Nanobody variants against a Bacillaceae hydrolase

The target is a hydrolase from Bacillaceae, or possibly one domain of it: MERYTYYVTMETGQIHREPFDEQVKYYEVLASEHEIHEIERLFEELHNTEYSPDAYTSPLNEKKTQEHRNKQQLILDKIFVSIYELGTEPTKEEIRTMNGLNQRV

The starting nanobody, numbered sequentially along its chain, is: EVQLVESGGGLVQPGGSLTLSCAASGFMNIIGTMAWYRQAPGKKRELVAGITSFGRTEYMDSVKGRFTISRDNAKNSVYLQMNSLRAEDTAVYYCAALEMSYNTMTEYWGQGTLVTVSS

Structure prediction before any mutation:
Amino acid sequence: MERYTYYVTMETGQIHREPFDEQVKYYEVLASEHEIHEIERLFEELHNTEYSPDAYTSPLNEKKTQEHRNKQQLILDKIFVSIYELGTEPTKEEIRTMNGLNQRV
Amino acid sequence: EVQLVESGGGLVQPGGSLTLSCAASGFMNIIGTMAWYRQAPGKKRELVAGITSFGRTEYMDSVKGRFTISRDNAKNSVYLQMNSLRAEDTAVYYCAALEMSYNTMTEYWGQGTLVTVSS
């Protein structure tokens, strides 16, 4: 199974074989085409929550609003787990620093 | 509280087989990579095999072709099928799992299960 370096952007959900915009934050991953397609699917799922009828936020429907936000958060969590698991060591270290690795006490 | 519980260790003859199991419970977030480590007396703990939430596997060289890691995401469980066991595989085997969310990550360890390969 062939693996290649890809650059993943959280800002637009795009994945590139090389970085071309120094103003965009990229996460570097080492992944197969299949693994990258799974990340793309997660970004598509996230975009779908932004355009669904449930994306409408209303004070009169707090339960539906909270369910929508929970769904978005879960998808974001899955994307970050994927980026970490497929990440190069610099990417993993950056995420560990940002999130703070905790150990079981 | 997250708990990882290993099982399946024991005494086996050289050339024999064992299956280790690890069940995870109490997670509040996504379980990412799960792995098996081992530690023999007087030696450092070493990674035996790992498996990501996507199913990507890694193995230490000495176990490739003999050990197989698998996971069941619905049960939050990871398994290690150990075949063609050798005396040097004798160790305490530990399950490890990484729980992650967007802004947290926590590494959990089980208490270990002993595997002894001896005549």

Every structure and binding effect described here is computed rather than measured.

The first trial, G32K, replaces a CDR1 glycine that only grazes target V81 and E85. Predicted affinity after G32K stands far below that of the starting design, which remains the template, the best design so far and the base for each change. The variant has no reliable placement on the target, possibly because lysine needs more room or restricts the loop's backbone.

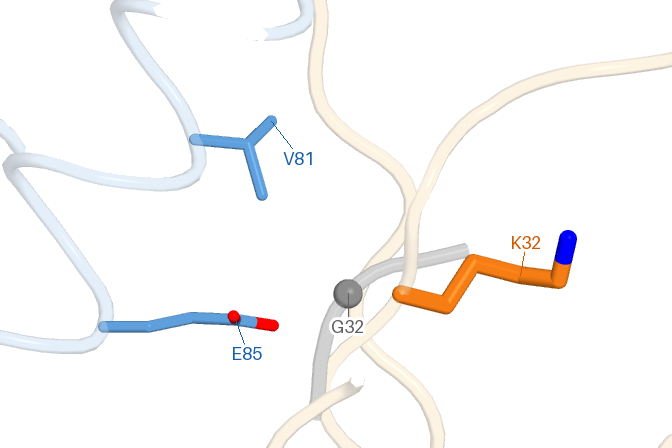
G32K beside target V81 and E85, with the old side chain gray, the new one orange and target residues blue. These views use one predicted model apiece and draw its polar contacts as dashes; the text counts only contacts that most of the models share.

T104S removes a methyl group from a CDR3 threonine in marginal contact with target N99. The change is predicted to render the binder far less potent at binding and is dropped. No dependable bound structure emerges, and so small a contact does not explain the loss.

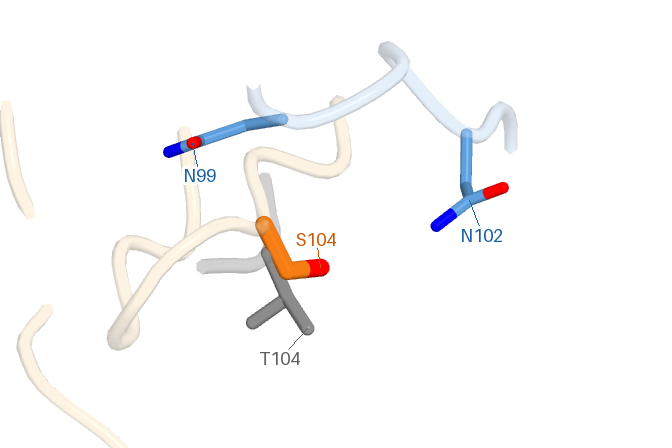
T104S laid onto the earlier design's pose, near target N99 and N102.

M105T shortens a CDR3 methionine that lies against target Y84, I95, R96, N99 and L101 and shares a backbone hydrogen bond with N102. Introducing M105T roughly keeps the predicted affinity, and the template retains methionine. Threonine trades those contacts for a hydrogen bond to target N99, which may offset the lost packing.

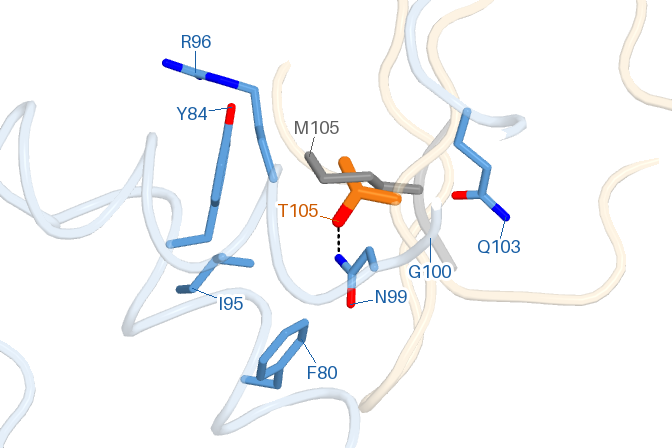
M105T among target Y84, I95, R96 and N99.

E107L replaces a CDR3 glutamate whose backbone pairs with that of target N102 and R104. If E107L is applied, binding is expected to go up sharply, and the variant becomes the template. Leucine keeps the backbone bonds and rests against target Q103, while binder W109 gains a hydrogen bond to Q103 and binder Y102 meets target Q73. A nonpolar side chain probably settles here more easily than a carboxylate with no salt bridge to repay its loss of water.

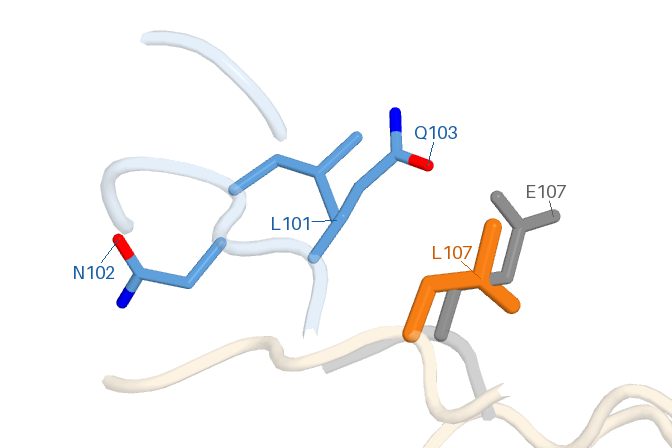
E107L beside target L101, N102 and Q103.

M105W puts an indole in place of the methionine that contacts target Y84, I95, R96, N99 and L101. The modelled interaction suffers badly, so methionine stays. The variant finds no convincing pose, which suggests that a site accepting flexible methionine or small threonine cannot fit a large, rigid ring.

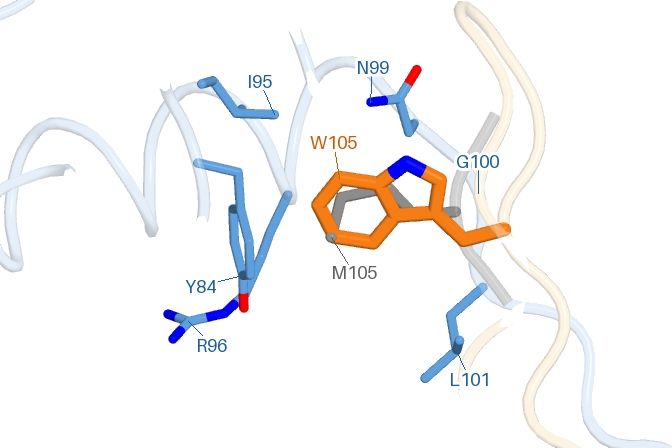
M105W among target Y84, I95, R96, N99 and L101.

T104S is tried again, now alongside L107, with the threonine still only brushing target N99. Computed affinity stands about level with that of the template, which keeps threonine. Serine makes the same faint contact. The contrast with the earlier trial may mean that L107 steadies the bound loop enough to tolerate the change.

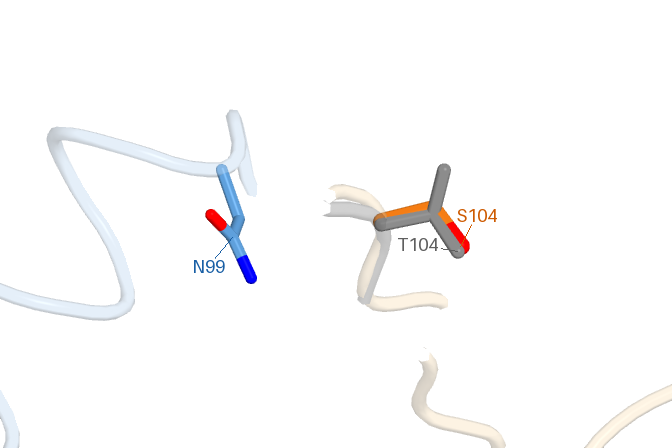
T104S beside target N99.

S53T adds a methyl group to a CDR2 serine that hydrogen-bonds to target E85 through both backbone and side chain. S53T renders the binder more potent in the prediction and joins the template. Threonine keeps both bonds and adds packing against E85. Binder F54 leaves E85 and lies against target E38 and S82, while binder R56 reaches target L86, so the gain plausibly reflects a closer fit of the whole loop.

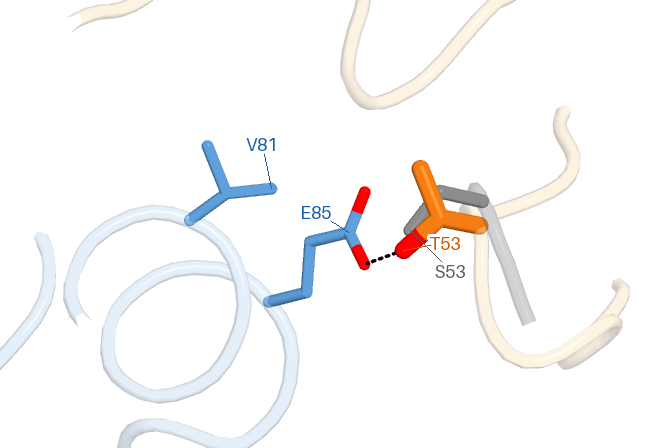
S53T beside target V81 and E85.

L98Y enlarges a CDR3 leucine that rests on target Y84. Introducing L98Y lowers predicted affinity, and leucine is kept. Tyrosine contacts target L101 instead, and binder R56 loses target L86. The ring is probably too long to sit where leucine does.

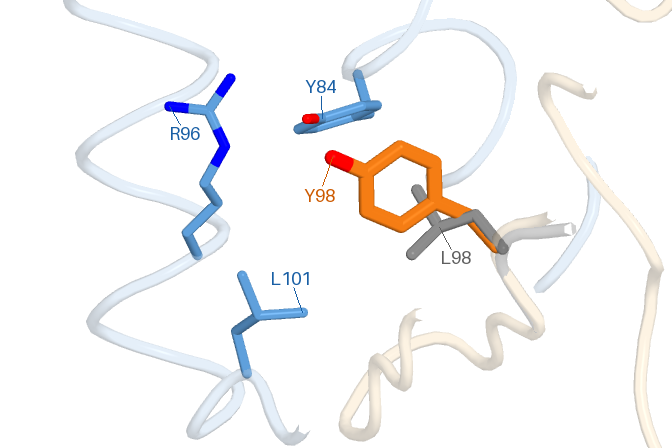
L98Y with target Y84, R96 and L101.

N29Y alters a CDR1 asparagine that scarcely reaches target D77. With N29Y applied, binding is expected to stay about flat, and the change is not kept. Tyrosine is just as loosely engaged with D77, consistent with a position at the rim of the interface.

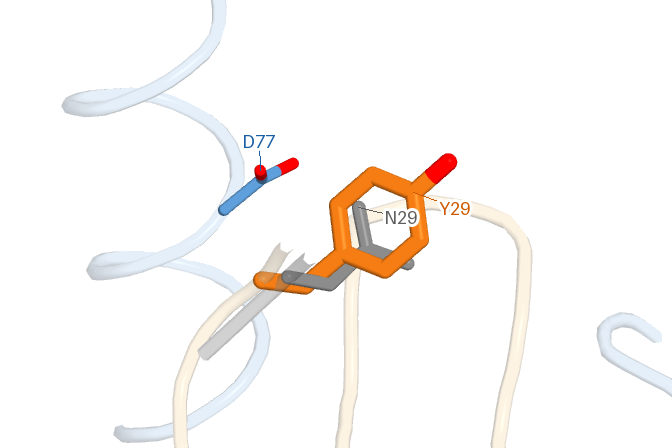
N29Y beside target D77.

I30W replaces a CDR1 isoleucine lying along a target helix at L74, D77, K78 and V81. The computed interaction is essentially unaffected, and isoleucine stays. Tryptophan covers the latter three residues and hydrogen-bonds to the backbone of L74. This surface seems open enough to take extra bulk without rewarding it.

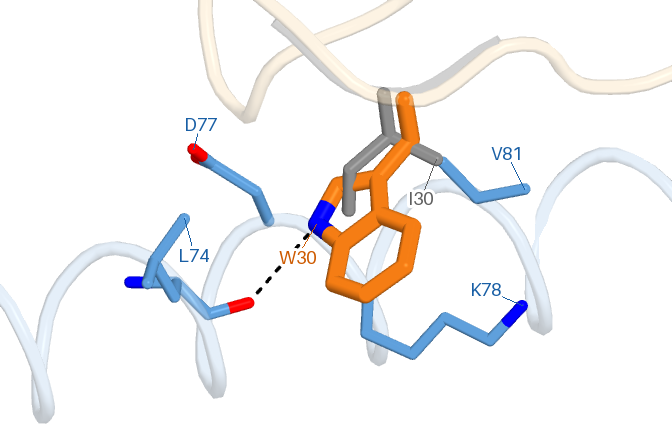
I30W against target L74, D77, K78 and V81.

F54I removes a CDR2 ring that contacts target E35, E38, S82 and L86. Predicted affinity after F54I stands far below that of the template, which keeps phenylalanine. The binder shifts, and isoleucine holds on to E35 alone. A shorter, branched side chain apparently cannot bridge these two helical stretches as the flat ring does.

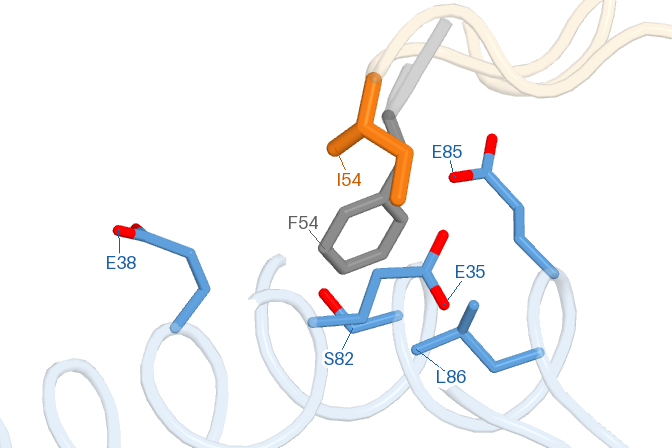
F54I among target E35, E38, S82, E85 and L86.

R56K exchanges one positive CDR2 residue for another. The arginine forms a salt bridge with target E35, hydrogen-bonds to the backbone of L30, and lies against L86 and the like-charged R3. R56K is predicted to render the binder much less potent and is set aside. The binder adopts a different pose, with lysine against target Y51. Charge alone seems insufficient, probably because arginine's broad guanidinium group can engage a carboxylate and the backbone together.

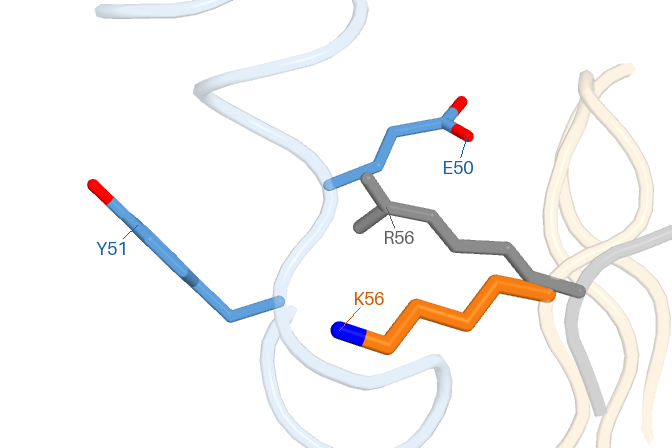
R56K near target E50 and Y51, with the old binder laid onto the new pose.

L98V shortens the leucine that sits on target Y84. Introducing L98V lowers modelled affinity, so the template is unchanged. Valine makes no lasting contact with the target and is likely too short to reach the ring.

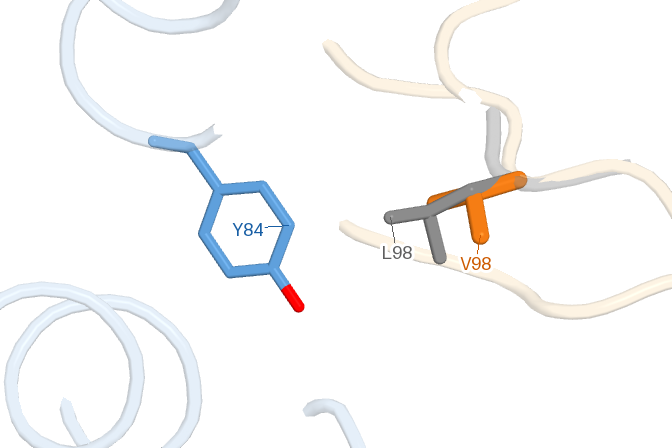
L98V beside target Y84.

T33K replaces a CDR1 threonine whose backbone and hydroxyl both hydrogen-bond to target E85. If T33K is applied, predicted binding goes up, and the change is carried forward. Lysine retains only the backbone bond but extends to target V105, at the end of the chain. That reach may explain the gain, perhaps helped by a positive charge near E85, although no salt bridge appears.

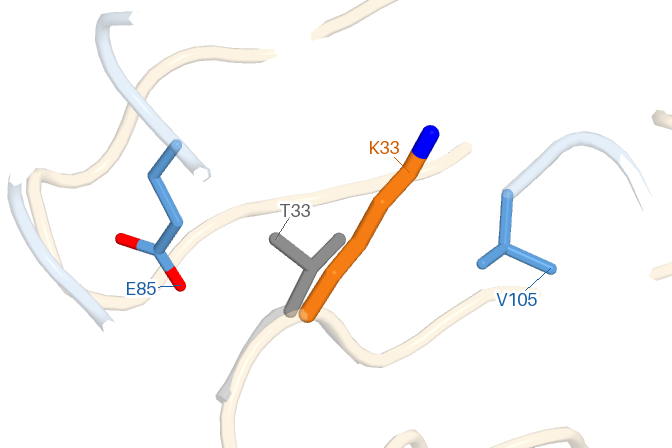
T33K with target E85 and V105.

L98N puts an amide in place of the leucine, which now touches both target Y84 and V105. The predicted interaction suffers, and leucine again stays. Asparagine contacts target R104 and V105 and bonds to the V105 backbone, but gives up Y84. Binder T104 also loses a backbone bond to target N99, and binder M105 loses target I95 and R96. The new polar bond apparently cannot repay the looser fit of CDR3.

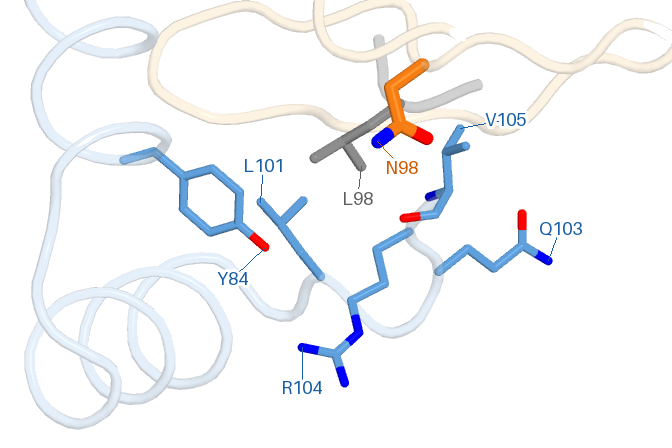
L98N with target Y84, R104 and V105.

T104Q lengthens the threonine whose backbone hydrogen-bonds to target N99. Computed affinity after T104Q stands roughly level with that of the template, and threonine is retained. Glutamine makes the same backbone bond, which presumably depends little on the side chain.

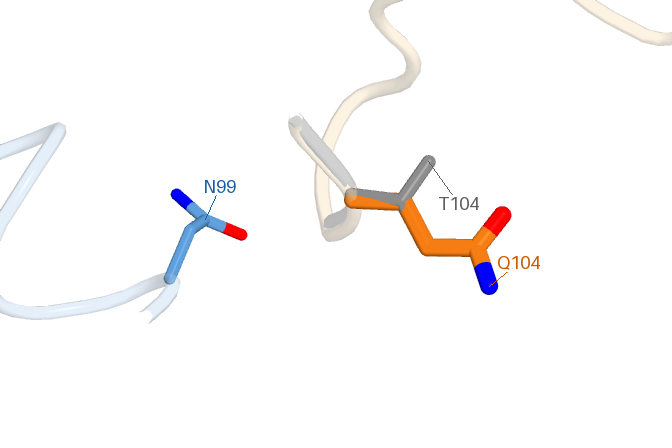
T104Q beside target N99.

The best design of the series carries T33K, S53T and E107L, has a confidently modelled interface, and is predicted to bind far better than the start: EVQLVESGGGLVQPGGSLTLSCAASGFMNIIGKMAWYRQAPGKKRELVAGITTFGRTEYMDSVKGRFTISRDNAKNSVYLQMNSLRAEDTAVYYCAALEMSYNTMTLYWGQGTLVTVSS

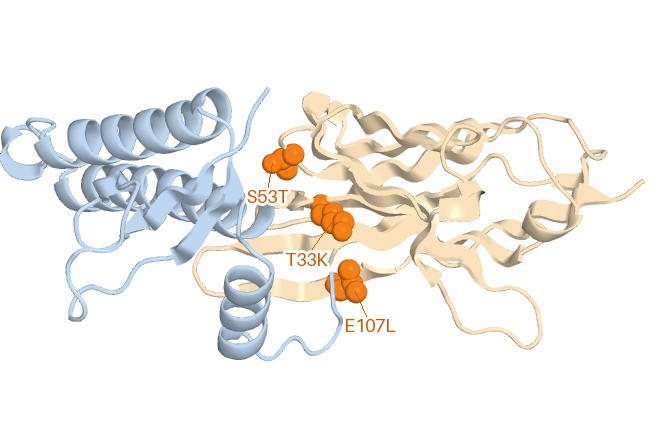
The final complex, with the target pale blue, the binder pale orange, and binder K33, T53 and L107 as orange spheres.

The predictions favor a binder that surrounds target E85, with backbone hydrogen bonds from positions 33 and 53 and packing from 52. They prefer threonine at 53, which both bonds and packs, and lysine at 33, which reaches target V105. The neighboring patch around target E35 and L86 calls for an aromatic ring at binder position 54 and arginine at 56. In CDR3, they favor leucine at 98 against target Y84 and V105, and leucine over glutamate at 107 against target Q103 and V105. Binder M100 and Y102 cover the helix around target F80, V81 and Y84, though neither is varied here.

The changes predicted to be most costly are lysine at binder position 32, isoleucine at 54, lysine at 56 and tryptophan at 105, and the larger, smaller and polar replacements tried at 98 are also best avoided. Tyrosine at 29, tryptophan at 30 and threonine at 105 are tolerated without predicted gain, as are serine and glutamine at 104 in designs that carry L107.